# Side-chain swaps in a minibinder against a DUF6678 family protein

The target is a DUF6678 family protein from Bacteroidota, possibly a single domain of it.

Target sequence: MNFERPVKIDQIDLFIKDRFSSSFMNNAKWEKLIDTITYSIEKTYIRYKLIYSDKIYDTYLYGTSDYKPFFEEPIFYKEVEWIEFPKEYKIQDKKYIHGNLIKGAQKTIFQNINDIEKIINEMGQFLIENNNSCLKLIAYR

Starting binder sequence: MSAEEREEAANMLPQVFRALDEELEESGEPPEEVEAFKARLLANPGLSAEEILELYYEFREERERQ

In silico complex, binder last:
């Protein structure tokens, strides 16, 4: 699937209207969701998909003074098709020693996705799906 | 510019600043061009989110050519 990312909001709106039947998010809901999660949980790992392609991105939501969205690139909220909170994810430490990249052992990190689901449900009505390995929040279907 | 448009711009600006700071950290280059660009954006509070994003891409393309 080969879709270019438009910069103009009107073009993004047309792309959305052409491809999806229903919308479940708006800017206010996104801001409330992110603010509440980052207030309640110090660090949350997410994966997300934009409306333009099948590429899956990942990032962290931090409970710091920099509580703005932490997407990998500057994007509008309406470009996000869904996010997911995996129950576990893997990290690999990397460092340079004498100019050489040294990769550390892989670590598995766990998140309480049932607690995240409870937080989301207390905020309002969101379209979420929990399969016990991953909690998915859907913006468009 | 409407209140909604102002909110969109206020949301986009920190994302652009964060992206620029991450690029500087990864490159190890001196920060002067990035700080001047940030100051330019701050000096223009009437910029829309779309304009902020366009200026960011133009700036990034110019740096990549160097």
């Amino acid at each position: 699937m080969n879709f270019e990312r438009p910069v103009k909001i009107d073009q993004i709106d047309l792309f959305i209207k052409d491809r999806f039947s229903s919308s479940f998010m708006n800017n206010a809901k996104w801001e409330k969701l992110i603010d509440t999660i980052t207030y309640s949980i110090e660090k949350t790992y997410i994966r997300y998909k934009l409306i333009y392609s099948d590429k899956i991105y990942d990032t962290y939501l931090y409970g710091t003074s920099d509580y703005k969205p932490f997407f990998e690139e500057p994007i509008f909220y309406k470009e996000v098709e869904w996010i997911e909170f995996p129950k576990e994810y893997k990290i690999q430490d990397k460092k340079y020693i004498h100019g050489n990249l040294i990769k550390g052992a892989q670590k598995t990190i766990f998140q309480n996705i049932n607690d995240i689901e409870k937080i989301i449900n207390e905020m309002g009505q969101f379209l979420i799906e929990n399969n016990n390995s991953c909690l998915k929040l859907i913006a468009y279907r | 510019m409407s209140a909604e448009e102002r909110e969109e711009a206020a949301n986009m600006l920190p994302q652009v600043f964060r992206a620029l700071d991450e690029e500087l950290e990864e490159s190890g280059e001196p920060p002067e061009e990035v700080e001047a660009f940030k100051a330019r954006l701050l000096a223009n509070p009437g910029l829309s989110a779309e304009e902020i994003l366009e200026l960011y891409y133009e700036f990034r393309e110019e740096r990549e050519r160097q």

All structures and binding outcomes described here are computational predictions, and none has been measured.

## 1. N11R

The N11R mutant's predicted grip on the target is far tighter than the starting design's. In binder helix 1, N11 hydrogen-bonds to target E31 and rests against target Y77. Arginine keeps the Y77 contact and forms a salt bridge with E31, while binder E8 gains a contact with target F76. The longer, positively charged side chain plausibly suits this acidic and aromatic patch. The mutant becomes the incumbent.

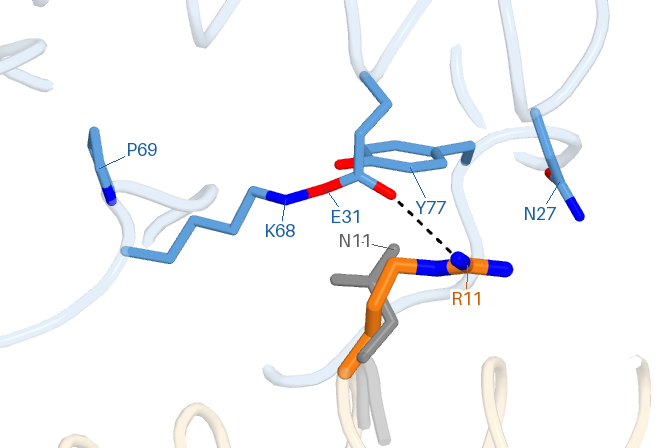
N11R near target N27, E31 and Y77, with the old side chain in gray, the new one in orange and target residues in blue. Each close-up shows one of several predicted models, with close polar atoms joined by dashes; the discussion ignores those that don't recur across predictions.

## 2. L53A

The L53A mutant is predicted to bind far worse than the incumbent. L53, in binder helix 3, lies against target V7 and P74. With alanine, no reliable bound arrangement emerges, perhaps because a methyl group is too short to cover this nonpolar surface.

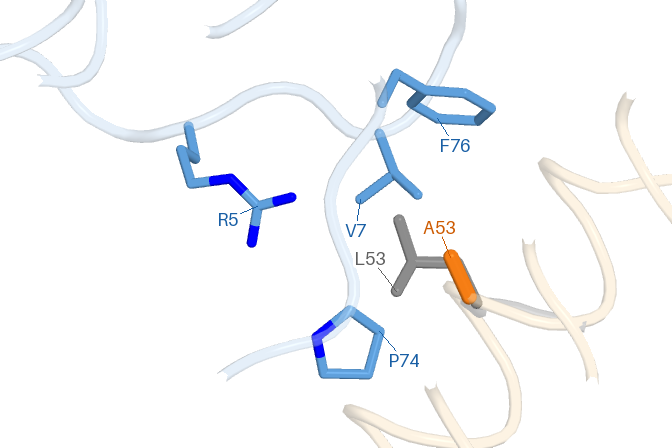
L53A beside target V7, P74 and F76.

## 3. P14F/Q15M

In the model, P14F/Q15M seems to hurt badly. In binder helix 1, P14 has no consistent partner, whereas Q15 touches target P74 and hydrogen-bonds to the backbone of target I75. F14 reaches target Y67, K68 and P69, and M15 touches target P69, P74 and I75 without the hydrogen bond. The added nonpolar contact brings no net benefit, but this mutant cannot apportion the loss between its swaps.

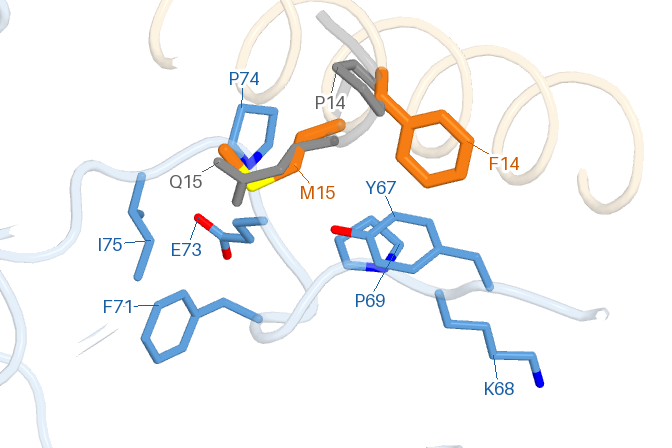
P14F/Q15M among target Y67, K68, P69, P74 and I75.

## 4. R11Q/P14F

For R11Q/P14F, the computed verdict is a large loss. Binder Q11 gives up arginine's contacts with target E31 and Y77 and lies against target K68 and P69, while binder F14 meets target Y67. Binder R18 and L53 gain contacts with target F70 and F76, respectively, but binder E7 now sits near the similarly charged target E31. Removing arginine and bringing these acids together may both be costly, although neither swap is isolated here.

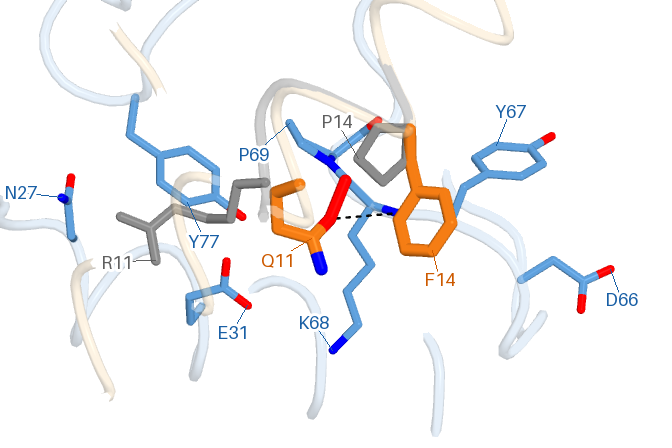
R11Q/P14F with target E31, Y67, K68, P69 and Y77.

## 5. L53R

Next to the incumbent, L53R is expected to bind about equally well. Where leucine touches target V7 and P74, arginine runs along target R5, P74 and F76, hydrogen-bonds to the P74 backbone and forms a salt bridge with target E79. Its flexible stem may stand in for leucine, with the polar gains offset by repulsion from R5. Binder Y57 also loses target V7, while binder Q15 gains target P69. The incumbent keeps L53.

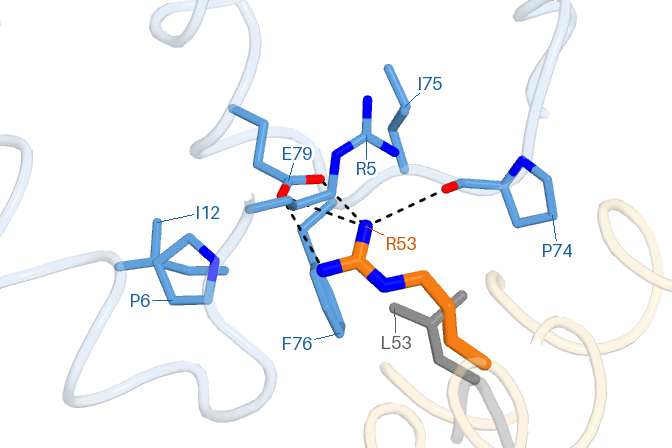
L53R among target R5, P74, F76 and E79.

## 6. Q15M

The modelled grip of Q15M is far looser than the incumbent's. Methionine at binder position 15 still touches target P74 but cannot hydrogen-bond to the target I75 backbone, and binder E8 loses target F76. This swap is damaging even without P14F, suggesting that glutamine's combination of size and a neutral, polar tip suits the loop.

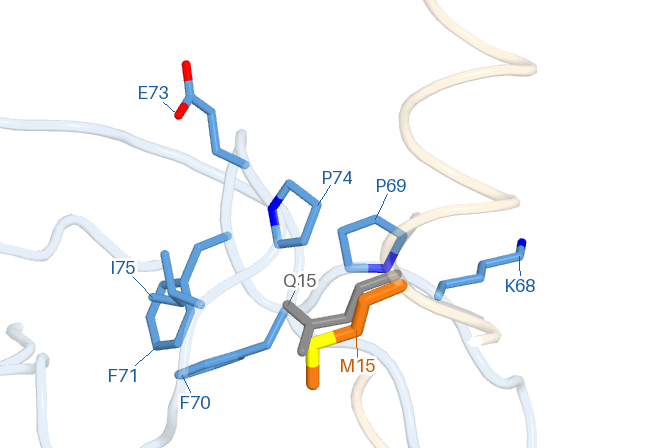
Q15M beside target P74 and I75.

## 7. L53F

The L53F mutant is predicted to bind far worse. The binder's leucine fits against target V7 and P74, but phenylalanine yields no dependable complex. Both are hydrophobic, so the likely difficulty is shape: a rigid ring cannot bend as an aliphatic chain can.

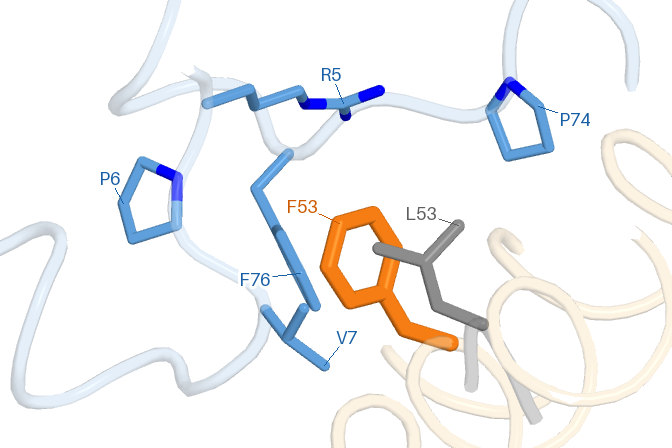
L53F near target R5, V7, P74 and F76.

## 8. E8W/Q15I

E8W/Q15I seems to hurt the predicted binding severely. In binder helix 1, E8 hydrogen-bonds to target N27 and touches target F76, while Q15 engages target P74 and the I75 backbone. Tryptophan cannot accept a hydrogen bond as glutamate does, and isoleucine has no polar tip. The mutant has no trustworthy placement on the target, and either swap could be responsible.

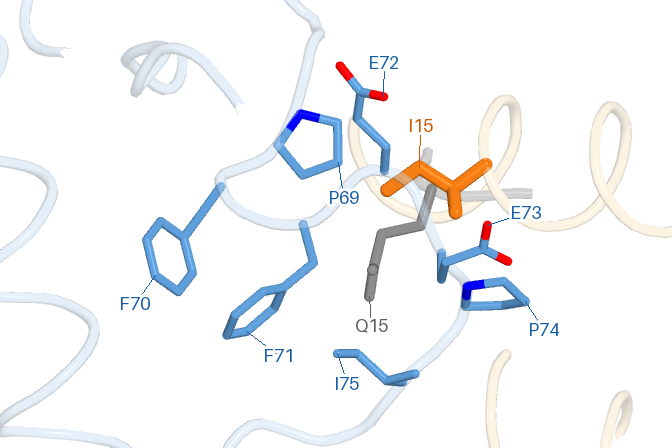
The Q15I swap of E8W/Q15I, beside target P74 and I75.

## 9. A49V

The computed verdict on A49V is a large loss. A49, in binder helix 3, sets its methyl group against target F76. With valine, the model cannot settle on a binding mode. There may be little room beside the ring, and a β-branched residue is also less favorable in a helix.

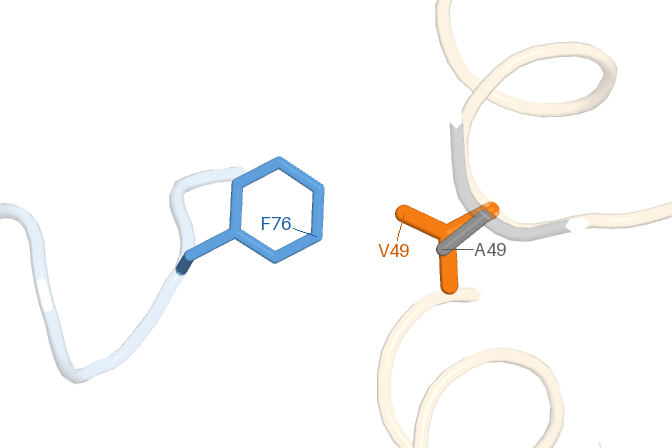
A49V facing target F76.

## 10. A49I/E50W

Compared with the incumbent, A49I/E50W is expected to bind far worse. Binder A49 meets target F76, and binder E50 lies along target K8 and I9, hydrogen-bonding to the I9 backbone. The mutant gives no convincing complex. Isoleucine may crowd F76, as proposed for valine, and tryptophan removes the carboxylate, but their effects cannot be separated.

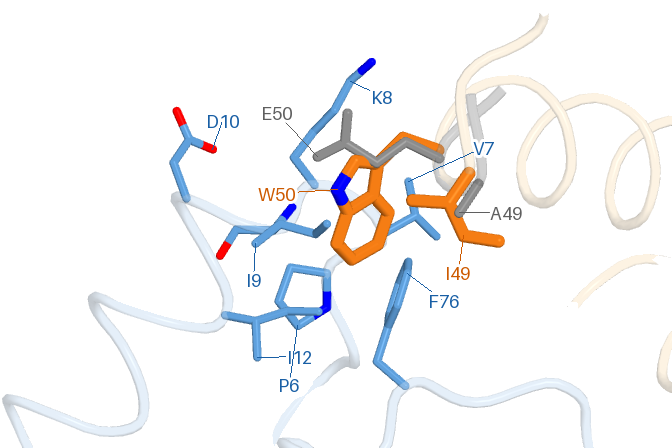
A49I/E50W laid onto the incumbent's pose, near target K8, I9 and F76.

## 11. L53W

The predicted grip of L53W is far looser than the incumbent's. Tryptophan replaces the binder leucine that contacts target V7 and P74, and the binder's placement becomes uncertain. Together with L53F, this suggests that the site accommodates broad, rigid rings poorly.

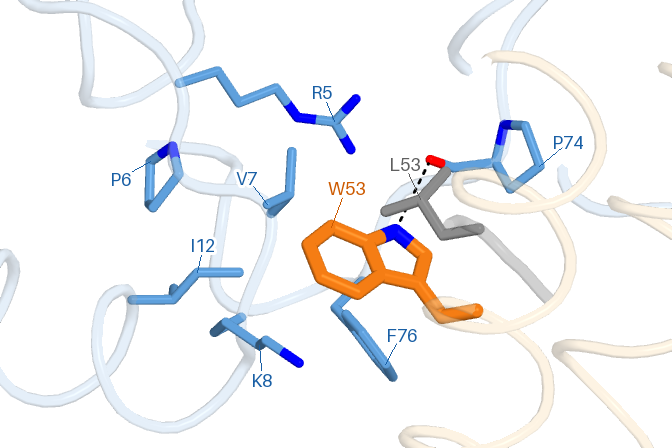
L53W beside target V7, P74 and F76.

## 12. V16A/L53H

The V16A/L53H mutant binds far worse in the prediction. Binder V16 and L53 meet target P74 from helices 1 and 3, and L53 also touches target V7. No reliable interface is found after the swaps. Alanine shortens one side chain and histidine puts another ring at position 53, so either could disturb the fit around P74.

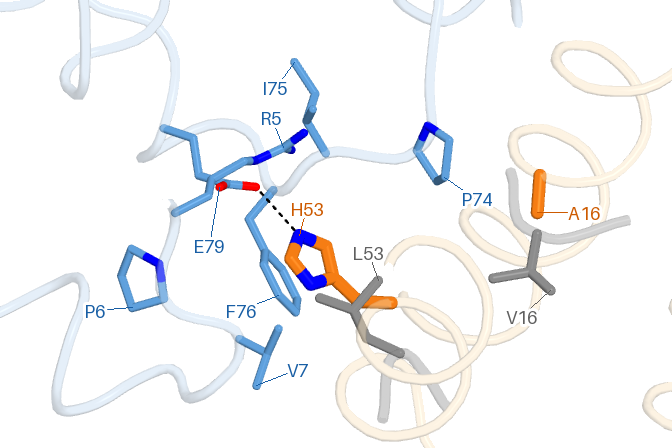
V16A/L53H around target V7, P74 and F76.

## 13. E50R

By the calculation, E50R seems to hurt greatly. Binder E50 contacts target K8 and I9 and accepts a hydrogen bond from the I9 backbone. Arginine cannot accept that bond and would bring positive charge close to K8. These are plausible causes, but the mutant yields no dependable structure in which to check them.

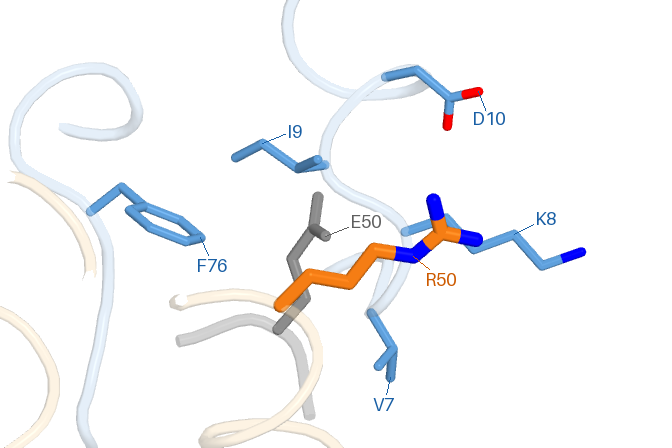
E50R next to target K8 and I9.

## 14. Q15R

For Q15R, the predicted verdict is a large loss. Binder R15 retains glutamine's contact with target P74 and its hydrogen bond to the I75 backbone, and it also touches and hydrogen-bonds to target Y77. Binder P14 gains target Y67, while binder R18 moves against the similarly charged target K68. That repulsion may contribute, but the contacts do not fully explain the result. Keeping the backbone bond is evidently insufficient.

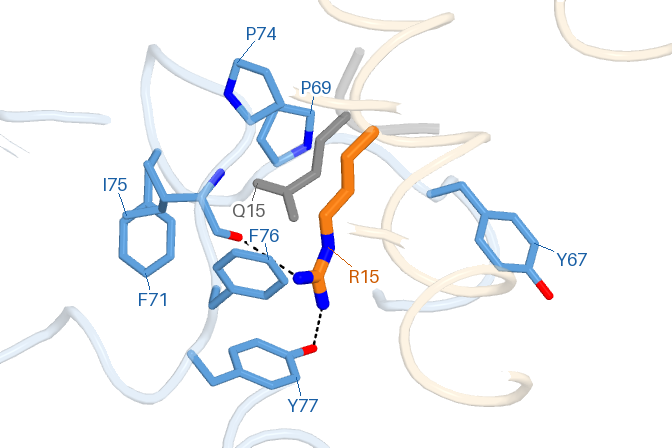
Q15R with target P74, I75 and Y77.

## 15. R60H

Next to the incumbent, R60H is modelled to bind worse. R60, in binder helix 3, forms a salt bridge with target E73. Histidine, shorter and mostly uncharged, makes no lasting contact with the target. The missing ion pair probably explains the decline, which is milder than the preceding losses.

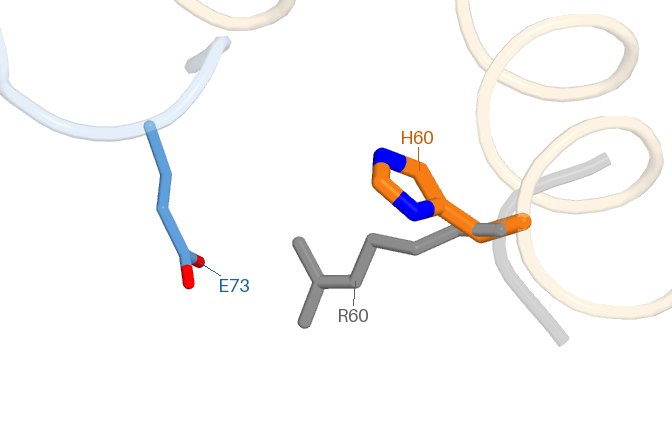
R60H opposite target E73.

## 16. E22R/Y56F

The predicted grip of E22R/Y56F is tighter than the incumbent's. In binder helix 1, E22 has no regular partner, whereas R22 hydrogen-bonds to the backbone of target E72 and brings positive charge to an acidic stretch. In binder helix 3, F56 preserves tyrosine's contact with target P74 without the hydroxyl. Neither swap can be credited alone. Binder R11 loses its salt bridge with target E31, so the gain does not rest on that pair. This mutant becomes the incumbent.

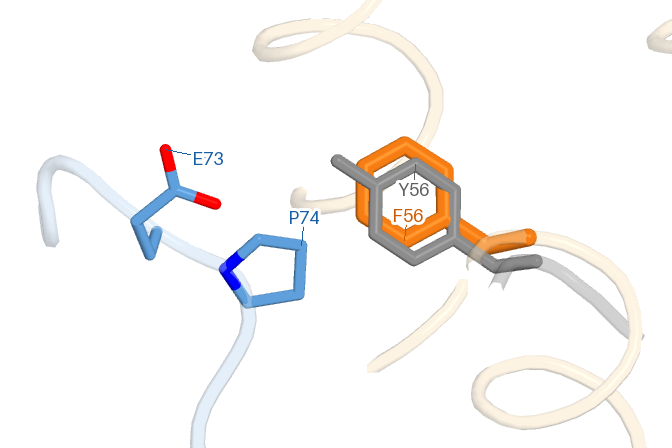
The Y56F swap of E22R/Y56F, beside target E73 and P74.

## 17. P14F

The P14F mutant is predicted to bind worse than the new incumbent. Binder P14 does not consistently touch the target, while phenylalanine reaches target K68. The added contact does not explain the loss, although replacing proline might alter the shape of binder helix 1. P14 is retained.

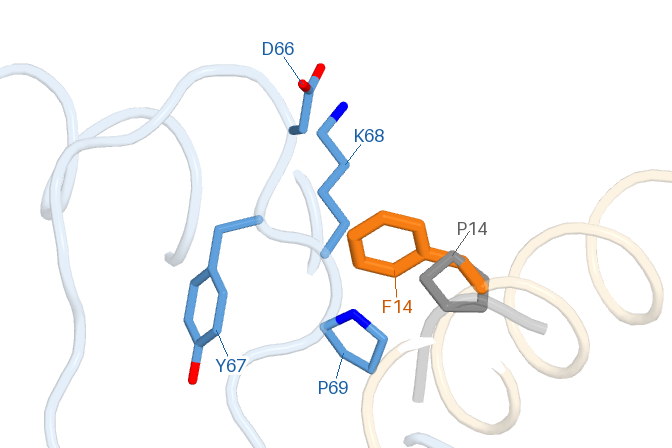
P14F near target Y67, K68 and P69.

## What the target favors

The best design overall is N11R/E22R/Y56F, which has a confidently modelled interface and is predicted to bind far better than the starting design.

Final binder sequence: MSAEEREEAARMLPQVFRALDRELEESGEPPEEVEAFKARLLANPGLSAEEILELFYEFREERERQ

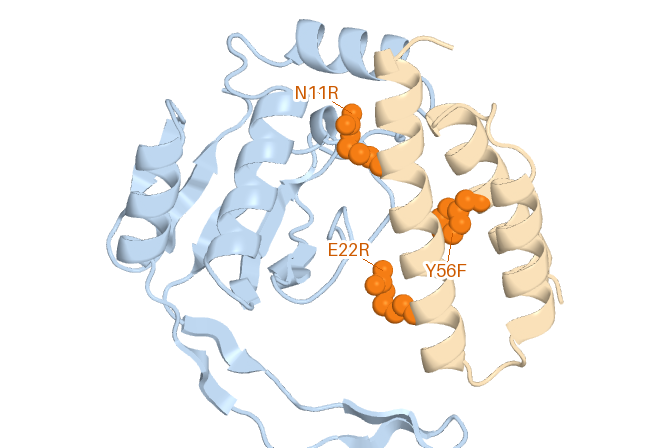
The final complex, with the target in pale blue, the binder in pale orange and the side chains changed from the start as orange spheres.

The predictions favor a close nonpolar fit around target P74, I75 and F76. Binder M12 touches this whole stretch, and binder V16, A19 and F56 surround P74. Binder position 49 favors a small alanine against target F76. Position 53, beside target V7, favors a flexible chain with enough reach: leucine and arginine perform comparably, whereas alanine and large aromatic rings fare badly.

Around this core, the predictions favor specific polar partners: binder Q15 for the target I75 backbone, binder E50 for the target I9 backbone and binder R60 for target E73. Binder E8 and Y57 add hydrogen bonds to target N27 and R5, though neither is tested alone. Arginine at binder position 11 gives the clearest gain and finally lies against target N27 and Y77. Binder R22, at the target E72 backbone, is supported only together with F56.

The predictions argue against branching at binder position 49, charge reversal at 50, methionine or arginine at 15, histidine at 60 and phenylalanine at 14. On this target, extra bulk or additional contacts do not by themselves improve modelled binding.